# Reading an Antibody Interface on a Helix-Turn-Helix Protein

The surface this antibody covers is a patch of helices and the loops between them, on a helix-turn-helix protein from Bradyrhizobium. Helix-turn-helix folds are best known for binding DNA. The patch is mixed: basic side chains at one edge, a polar loop in the middle, and small greasy side chains beside another lysine. A good binder has to satisfy all three.

Every structure and every change in binding described here is computed, not measured.

Target sequence: MKAKSKSRIDGYVGARIRQSRVALNLNQEQLAKALGISFQQIQNYEKGANGVSAVRLFDICKILNVSLASMFPQDRSESSPRALTHFPADNRTNAA

Starting antibody, heavy chain (HC) and light chain (LC): VH: EVQLVESGGGVVQPGGSLRLSCAASGFTFSNSDMHWVRQAPGKGLEWVSVIRNDGGNKYYADSVKGRFSISRDDSKNSLYLQMNSLRTEDTALYYCAKAALFYEGGEIRSGIQMDVWGQGTTVTVSS VL: QSVLTQPPSASGTPGQRVTISCSGSSSNIIFPLLNWYQQLPGTAPKLLIYSNDDRPSGVPDRFSGSKSGTSASLAISGLQSEDEADYYCAARENGQRRVFGGGTKLTVL

Folding the sequences together gives this model.
């Protein structure tokens, strides 16, 4: 494995931010506007090019309505994480 | 040009059913989340339902949940709303609306805002 | 419970500036991005403002939006008689649901 663990964590967090943002129909400019930061900063976070400070990640999770814990890989345990990255669909179809 | 044309409205008695259709043209239908929004006579707008383009996940307002069913047929550029167990308070003009599209990372994605609306189809539920 | 609150009416004279407010609670304000729709009498709604302050192509710049905290405003400067319409703020609630304000009827005197 050539990737450093810190670099892989930044990549994982960035991918989770992107996944959560896309699930809410937000583009990068809209998330940047909601945070009061530049579009480029959002882009760099999502690529894992910049680490995200704890304060900034807290704000991102609040806007995206996801738990802070869901942004990180979890060790396997009895209590598997229940990610809150999206709302359940109302899949009641009565197609005639 | 982008067009949405609703049809299938009519007059039914309480407890009855209707199926609304919305024919879409002028955009790539399969890229857009699609919405139904209704407006009771003399009242404001009420969001009814959305069907997403990402595998067809569906969401409903609490007032219609369990009674209405949204669906889409991307091969026919068509959106549908099956309305069952209709009540007098379901009387409204029903609009079809498309989500705005944006380009990101080589993909076209659906946004939050509803940028194009049809002219609506009238549903009247009365004894 | 999420509710977007708008005044039921607003008025102004031609040439004036009018604002229409939209407010919600801090727990539901709405994934910080608000949209505004204009509904002219007898017509379908039209997207007027999105993402708090962005205008779609074809919307005159005398329409502007702003948002601060749990409060948002639509401003119309240089008021014209054709601006007489119903105006709705809208947001995405937690999840994929949409919510509209109750609407504001704007009268041009």
């Amino acid at each position: 494995m050539k990737a450093k663990s810190k670099s892989r964590i930044d990549g994982y967090v960035g991918a989770r931010i992107r996944q959560s943002r896309v699930a809410l129909n937000l583009n990068q400019e809209q998330l940047a506007k909601a945070l009061g930061i530049s579009f480029q900063q959002i882009q760099n976070y999502e690529k894992g090019a910049n680490g995200v400070s704890a304060v900034r990640l807290f704000d991102i999770c609040k806007i995206l309505n996801v738990s802070l814990a869901s942004m990180f890989p979890q060790d396997r345990s009895e209590s598997s994480p229940r990610a809150l990255t999206h709302f359940p669909a109302d899949n009641r179809t009565n197609a005639a | 040009e982008v067009q949405l044309v609703e049809s299938g409205g009519g007059v039914v008695q309480p407890g009855g059913s209707l199926r609304l259709s919305c024919a879409a043209s002028g955009f790539t239908f399969s890229n857009s989340d699609m919405h139904w929004v209704r407006q009771a006579p003399g009242k404001g707008l009420e969001w009814v339902s959305v069907i997403r383009n990402d595998g067809g996940n569906k969401y409903y307002a609490d007032s219609v949940k369990g009674r209405f069913s949204i669906s889409r047929d991307d091969s026919k550029n068509s959106l549908y709303l099956q309305m069952n167990s209709l009540r007098t308070e379901d009387t409204a003009l029903y609009y079809c609306a498309k989500a705005a599209l944006f380009y990101e990372g080589g993909e076209i994605r659906s946004g939050i805002q509803m940028d194009v609306w049809g002219q609506g189809t009238t549903v009247t539920v009365s004894s | 419970q999420s509710v977007l609150t708008q005044p039921p009416s607003a008025s102004g004279t031609p040439g004036q500036r009018v604002t229409i407010s939209c407010s919600g609670s801090s727990s539901n304000i709405i994934f910080p991005l608000l949209n505004w729709y204009q509904q002219l009498p007898g017509t379908a709604p039209k997207l007027l403002i999105y993402s708090n302050d962005d205008r779609p192509s074809g919307v005159p710049d005398r329409f502007s939006g702003s948002k601060s905290g749990t409060s948002a405003s639509l401003a119309i400067s240089g008021l014209q008689s054709e601006d007489e319409a119903d105006y709705y703020c809208a947001a995405r609630e937690n999840g994929q649901r949409r919510v509209f304000g109750g609407g504001t009827k704007l009268t041009v005197l």

Residues are numbered sequentially along each chain, not by an antibody scheme. In the starting model, HC CDR3 does much of the work: E104 forms salt bridges with target R18 and R21, F102 packs on N27, and I112 packs on N25 and L26. On the light chain, D53 and D54 pair with target K33, while F31, P32 and L33 cover the nearby helices. Each variant below is compared with the best design so far, the baseline.

Variant 1. The substitution is HC G111D, in CDR3, and it is predicted to diminish binding. In the baseline, G111 makes only marginal contact with target N25. D111 hydrogen-bonds to Q30, and HC R52, N57 and K58 pick up contacts with N25, R92 and N91. On paper that is a richer interface, so the contacts don't explain the drop. The baseline stays.

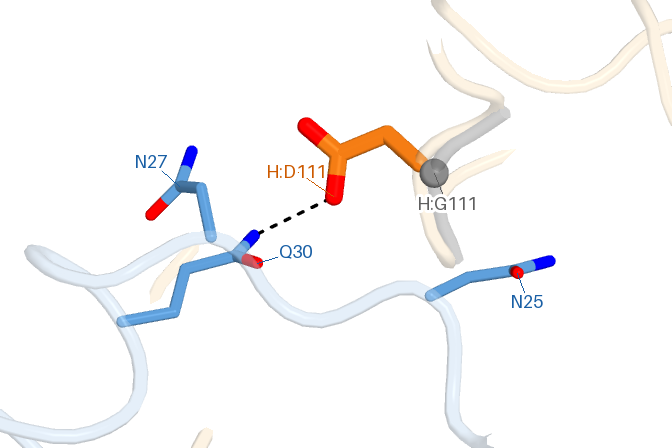
HC G111D with target residues N25, N27 and Q30; the old side chain is gray, the new one orange and the target blue. Here and below, any dashes link polar atoms that lie close in one sampled model; the text follows the consensus of the predictions, so the two can differ.

Variant 2. Two CDR3 substitutions come together, HC F102W and LC R92K, and the pair is predicted to boost binding. F102 packs on N27 alone; W102 reaches N25, L26 and N27. K92 keeps the packing on L24 that R92 had. The modelled pose also shifts, bringing LC F31 onto A34 but HC E104 near the like-charged E46. Tryptophan's larger aromatic surface may help, though the pair can't be separated. This is the new baseline.

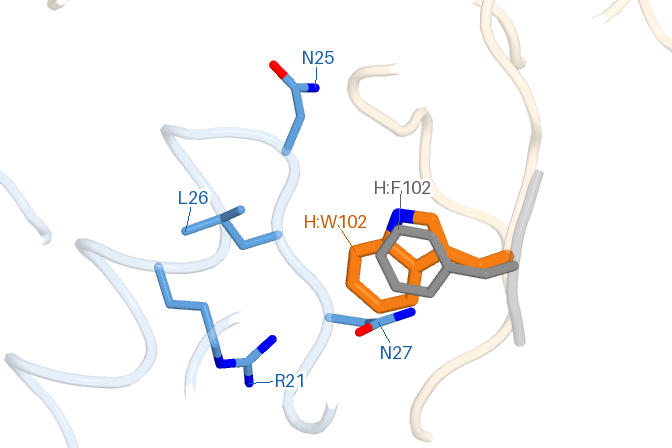
HC F102W with target residues R21, N25, L26 and N27.

Variant 3. HC R52P, in CDR2, is combined with LC G95A, in CDR3. This variant scores below the baseline in predicted binding. The R52 side chain hydrogen-bonds to the backbone of A23, whereas P52 has no steady contact; residue 95 grazes L24 either way. The pose moves, and LC F31 and P32 lose packing on A34 and I63. Proline stiffens the backbone, which may contribute to that shift. The baseline is unchanged.

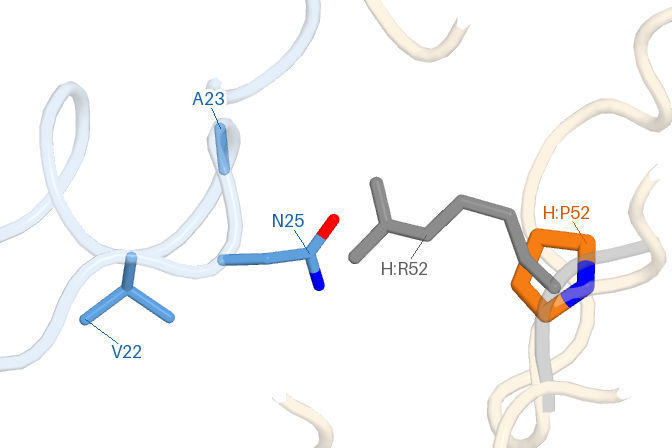
HC R52P with target residues V22, A23 and N25.

Variant 4. HC W102F and HC R109G, both in CDR3, are together predicted to diminish binding. F102 still packs on N25, L26 and N27. R109 sits uncomfortably near the like-charged R18 but packs on V22, and G109 has no steady contact. E104 moves away from E46 and gains contacts with N27 and Q28, while LC P32 loses I63. One likely factor is that glycine has no side chain to cover V22, but the smaller ring at 102 could matter too. The baseline holds.

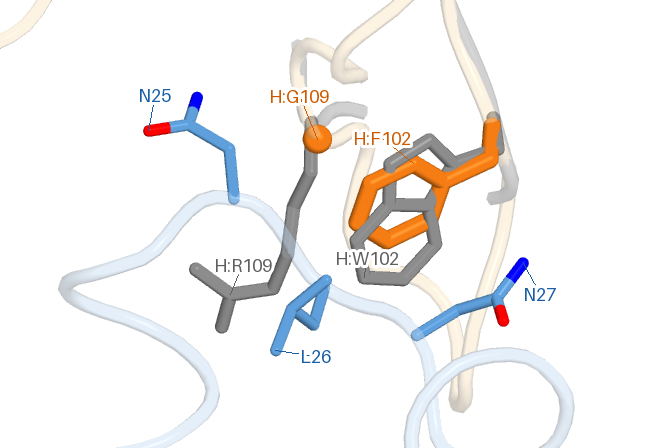
HC W102F and R109G with target residues N25, L26 and N27, the old binder laid onto the new pose.

Variant 5. LC S51G and LC D54S sit in CDR2, and binding is predicted to weaken with the two in place. S51 hydrogen-bonds to Q30 through its side chain and to K33 through its backbone; G51 keeps only the backbone bond. D54's salt bridge with K33 becomes a hydrogen bond from S54. Neutral serine can't balance the lysine's charge, a plausible part of the loss. Neither substitution is carried forward.

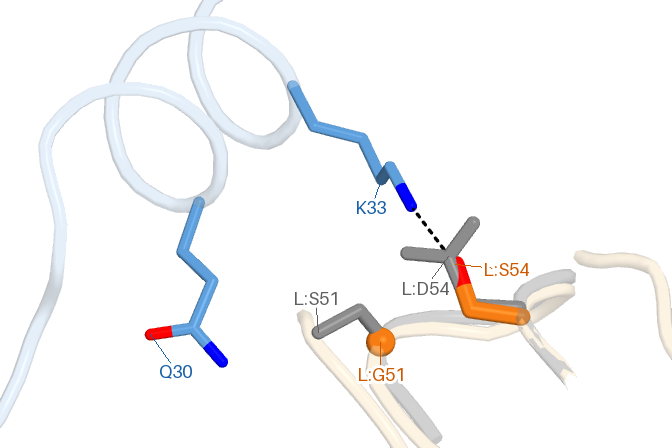
LC S51G and D54S with target residues Q30 and K33.

Variant 6. HC R109E, in CDR3, reverses a charge and scores below the baseline in predicted binding. R109 packs on V22 close to the like-charged R18. E109 keeps the V22 packing and removes the clash of charge, yet the model shows no salt bridge to R18 in return. The contacts alone don't account for the lower ranking. The baseline stays as it was.

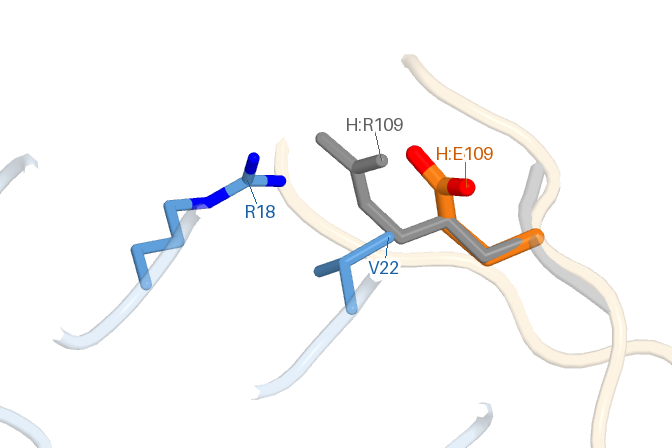
HC R109E with target residues R18 and V22, the old binder laid onto the new pose.

Variant 7. LC Q96F, in CDR3, is predicted to boost binding. Q96 hydrogen-bonds to the backbone of A23; F96 gives that up and packs on A23 and L24. Elsewhere, HC R52 gains a hydrogen bond to N25 and HC S110 loses its backbone hydrogen bond to the same residue. An aromatic ring probably suits these two nonpolar side chains better than a polar amide does. F96 joins the baseline.

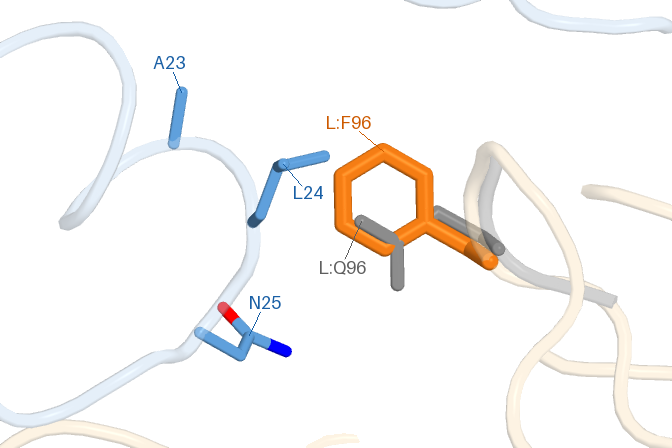
LC Q96F with target residues A23, L24 and N25, the old binder laid onto the new pose.

Variant 8. HC G56L and N57V in CDR2 join LC F31I in CDR1, and predicted binding is about level with the baseline. G56 grazes N91 and N57 packs on A89; their replacements hold no steady contact. F31 packs on L26, A34 and I63, while I31 keeps only L26. Neighboring LC I30 now packs on I63, which may offset some of the loss. The baseline is kept.

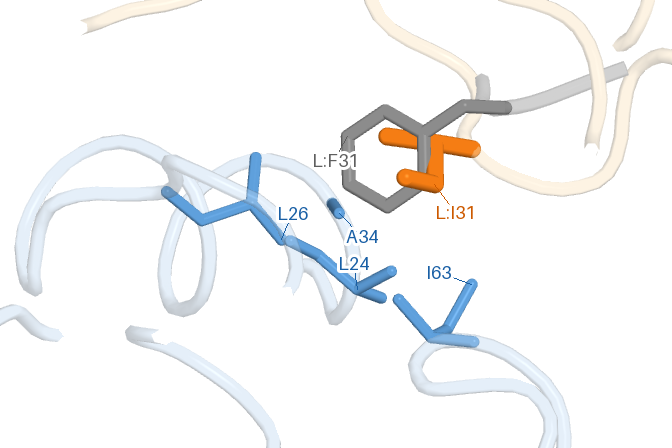
LC F31I with target residues L24, L26, A34 and I63.

Variant 9. HC D33L (CDR1), HC Y59M (CDR2) and LC L33Y (CDR1) arrive together, and predicted binding falls far below the baseline. Before the change, D33 hydrogen-bonds to N25, Y59 hydrogen-bonds to the backbone of F87 and packs on P88 and A89, and L33 packs on Q30, K33 and A34. The new complex isn't modelled reliably enough to read contacts from. Leucine can't replace aspartate's hydrogen bond, which may be one cause among three. The baseline stands.

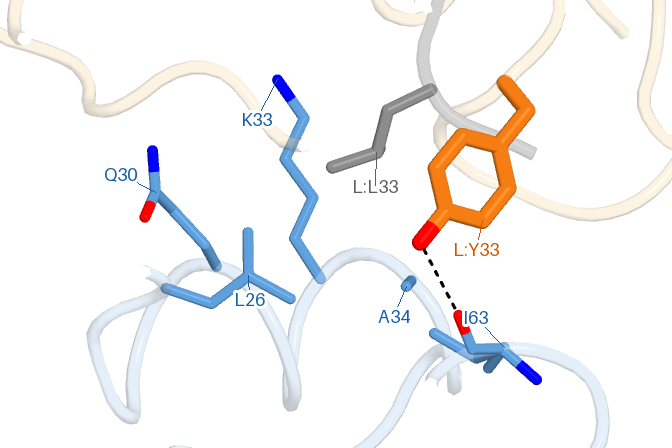
LC L33Y with target residues L26, Q30, K33, A34 and I63.

Variant 10. HC R52S and Y59L, both in CDR2, are paired with LC L33D in CDR1, and the model predicts a large loss of binding. R52 hydrogen-bonds to N25 and to the backbone of A23; Y59 and L33 make the contacts described in variant 9. Again there is no trustworthy pose for the new side chains. A charged aspartate is a poor substitute for leucine's packing on A34, so that swap may contribute, but the three can't be told apart. None is kept.

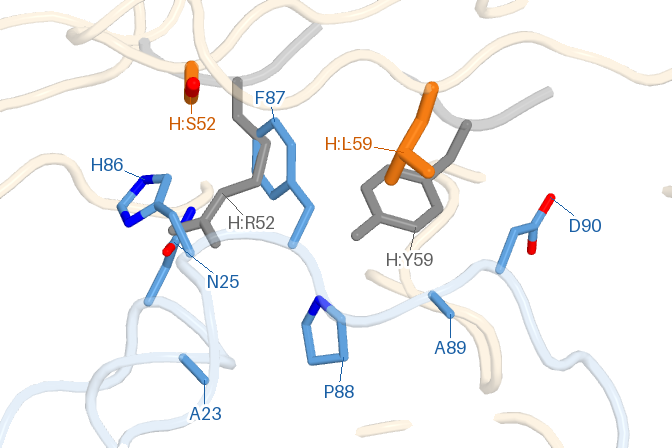
HC Y59L and R52S with target residues A23, N25, H86, F87, P88, A89 and D90.

Variant 11. HC R52Q, in CDR2, leaves predicted binding about the same. Both of R52's hydrogen bonds, to N25 and to the backbone of A23, disappear, and Q52 only grazes N25. Those bonds may therefore add little on balance, perhaps because a polar arginine is also well satisfied by water. R52 remains in the baseline.

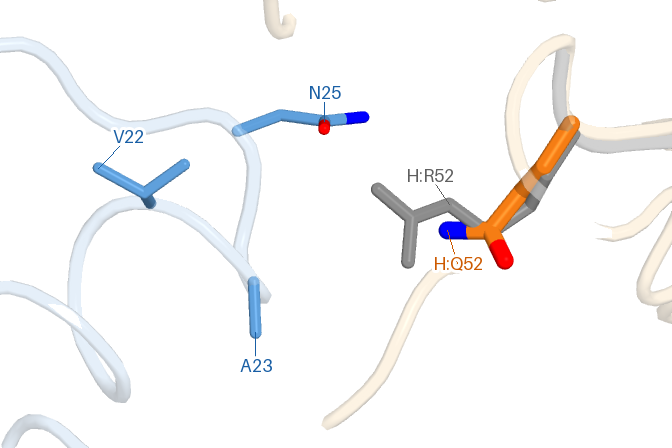
HC R52Q with target residues V22, A23 and N25.

Variant 12. LC G95V, in CDR3, also scores level with the baseline in predicted binding. G95 brushes F87; V95 brushes L24 and N65 instead. LC K92 gains a hydrogen bond to the backbone of L24. With so little contact at 95 before or after, a small effect is unsurprising. The baseline doesn't change.

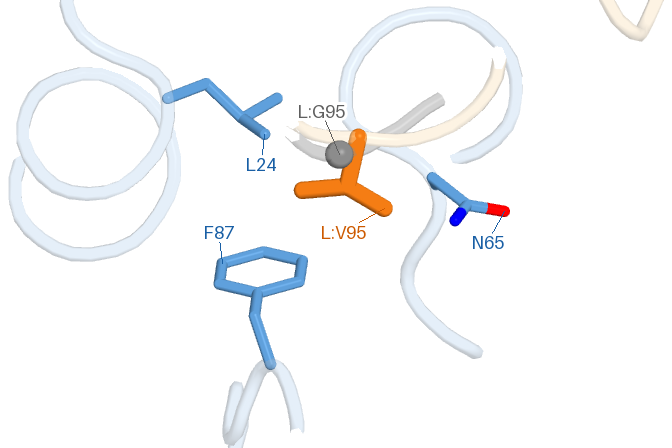
LC G95V with target residues L24, N65 and F87.

Variant 13. LC G95A makes a smaller change at the same CDR3 position, and predicted binding is again about even. The slight touch on F87 moves to L24. Alanine adds just one methyl group, so little is likely to be gained or lost. G95 stays in the baseline.

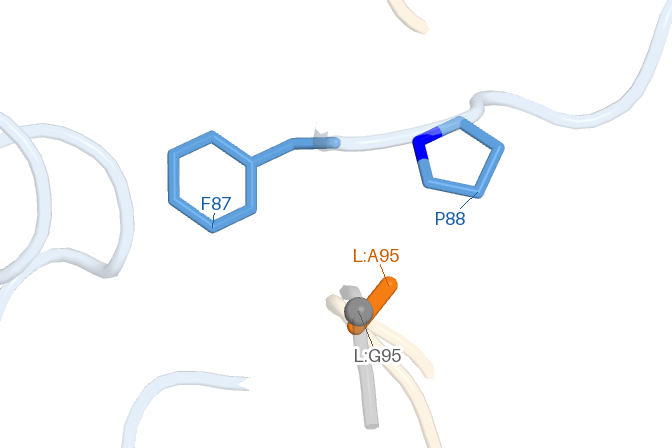
LC G95A with target residues F87 and P88.

Variant 14. Three LC CDR3 substitutions, K92E, G95N and F96L, are together predicted to diminish binding. K92 packs on L24, but E92 merely grazes it. N95 touches N65 lightly, and L96 keeps L24 while losing A23. Leucine lacks phenylalanine's flat aromatic ring, a possible factor, though the three changes are confounded. The baseline is retained.

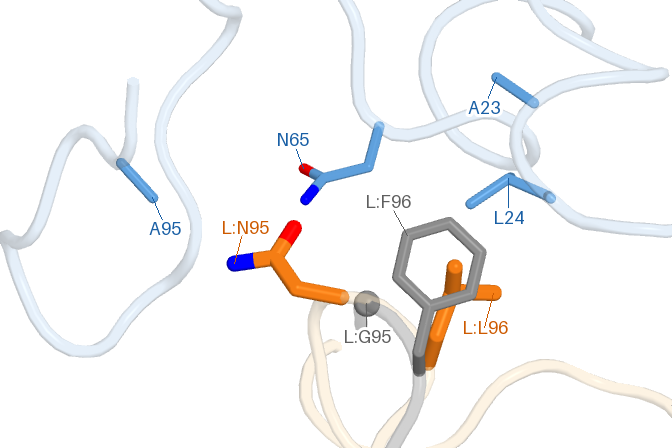
LC F96L and G95N with target residues A23, L24, N65 and A95, the old binder laid onto the new pose.

Variant 15. HC S110D, LC N94D and LC G95R all lie in CDR3, and this variant is predicted to bind far more weakly than the baseline. D110 gains packing and a backbone-to-backbone hydrogen bond with N25, where S110 had only a light touch. D94 loses N94's faint contacts with N65 and F87, and R95 grazes L24. The pose shifts: HC D33 loses its bond to N25, HC W102 its packing on L26, and LC S51 its bond to Q30. HC R109 also nears the like-charged R21, whose repulsion may add to the cost. The baseline stands.

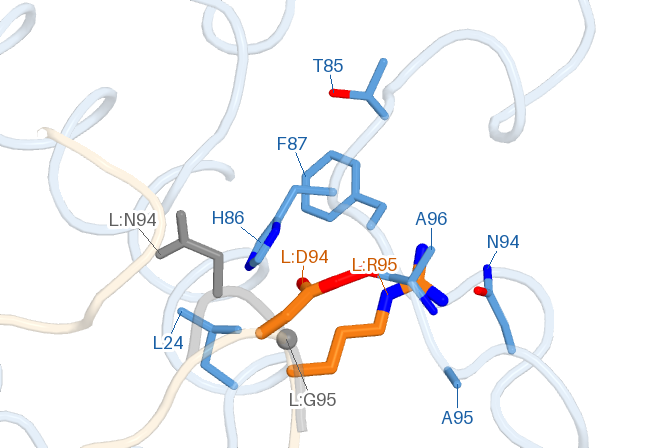
LC G95R and N94D with target residues L24, T85, H86, F87, N94, A95 and A96.

Variant 16. LC F31I (CDR1) and LC N94G (CDR3) leave predicted binding about where it was. I31 again packs on L26 only, giving up A34 and I63, while I30 picks up I63 and F87. G94 grazes F87 but no longer N65. Isoleucine is still greasy, which may be enough here. The baseline carries on unchanged.

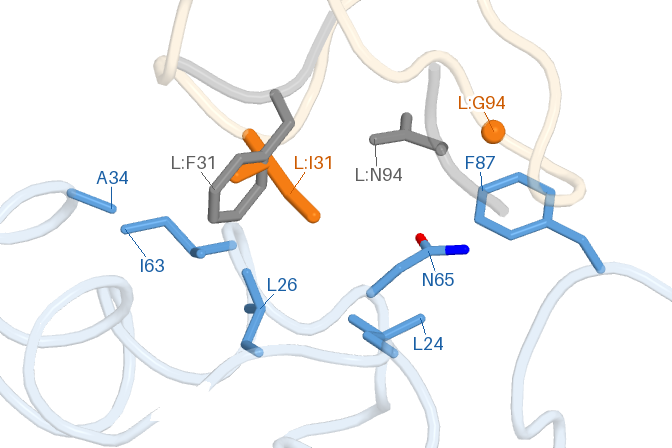
LC F31I and N94G with target residues L24, L26, A34, I63, N65 and F87.

Variant 17. HC A99E and R109Y, in CDR3, join LC F31I, in CDR1, and the trio is predicted to boost binding. Position 99 has no steady contact before or after. R109 sits near the like-charged R18, while Y109 hydrogen-bonds to R18 and still packs on V22. I31 packs on L26, and I30 on I63. The pose shifts too, and HC W102 gains packing on N25 and a hydrogen bond to its backbone. An uncharged tyrosine is probably an easier neighbor for R18, but the credit remains shared. All three enter the baseline.

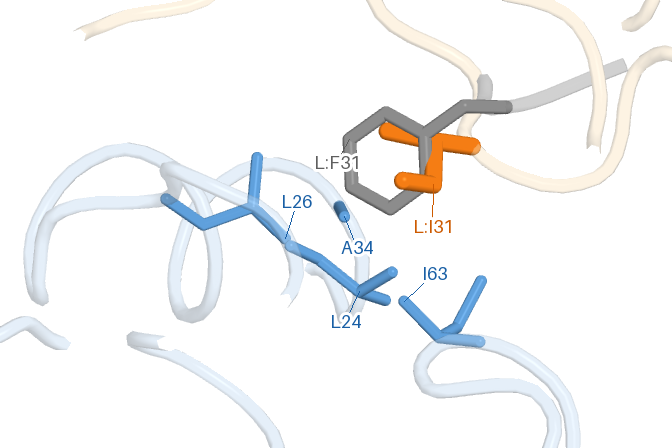
LC F31I with target residues L24, L26, A34 and I63.

Variant 18. HC W102Y, in CDR3, is predicted to diminish binding greatly. W102 packs on N25, L26 and N27 and hydrogen-bonds to the backbone of N25. Y102 bonds to the backbone of L26 instead and packs only on L26 and N27; LC F96 also loses N25. New contacts from HC E99 to N25, E104 to Q28 and Q113 to Q30 don't make up for it. Tyrosine's smaller ring probably covers too little of the loop. W102 stays.

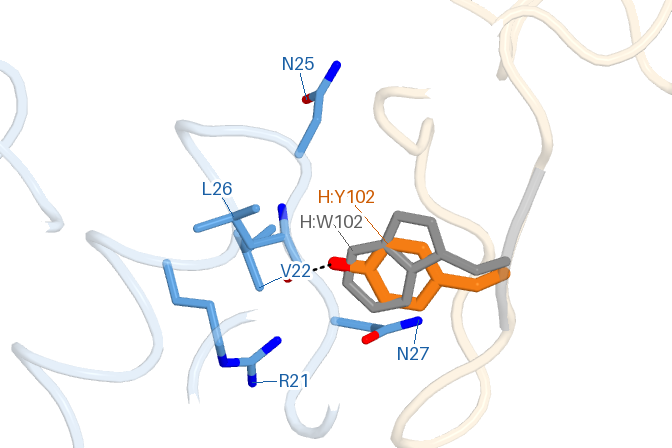
HC W102Y with target residues R21, V22, N25, L26 and N27.

The best design overall is therefore variant 17, predicted to bind far better than the starting antibody. It carries HC A99E, F102W and R109Y, and LC F31I, R92K and Q96F.

Best design, heavy and light chains: VH: EVQLVESGGGVVQPGGSLRLSCAASGFTFSNSDMHWVRQAPGKGLEWVSVIRNDGGNKYYADSVKGRFSISRDDSKNSLYLQMNSLRTEDTALYYCAKEALWYEGGEIYSGIQMDVWGQGTTVTVSS VL: QSVLTQPPSASGTPGQRVTISCSGSSSNIIIPLLNWYQQLPGTAPKLLIYSNDDRPSGVPDRFSGSKSGTSASLAISGLQSEDEADYYCAAKENGFRRVFGGGTKLTVL

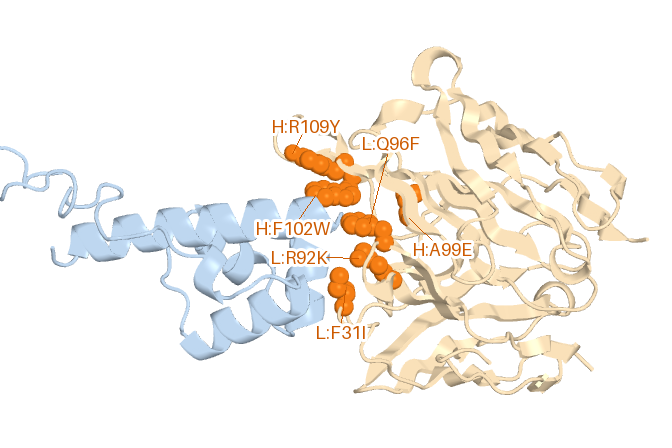
The whole final complex, target pale blue and binder pale orange, with side chains that differ from the start shown as orange spheres.

What does this target want from a binder? The predictions favor a large aromatic at HC 102, over the N25–N27 loop. Tryptophan is the best seen; tyrosine alone costs a lot, and phenylalanine falls short in company with another change. At LC 96, beside A23 and L24, phenylalanine is favored over glutamine, and leucine appears only in a weaker trio.

Charge matters at both edges. HC E104 pairs with R18 and R21, and LC D53 and D54 pair with K33. Keeping these acids looks sensible, though only D54 was varied, alongside S51. At HC 109, near R18 and V22, tyrosine appears in a favored trio; glutamate alone scores lower, as does glycine in a pair.

Some positions look forgiving. LC 31 accepts phenylalanine or isoleucine, LC 95 tolerates alanine or valine, and HC 52 tolerates glutamine, while proline there appears only in a weaker pair. HC G111 is best left free of aspartate. Caution is also wise at HC D33 and Y59 and at LC L33: changes there appear only in groups with large predicted losses, so the blame can't be assigned.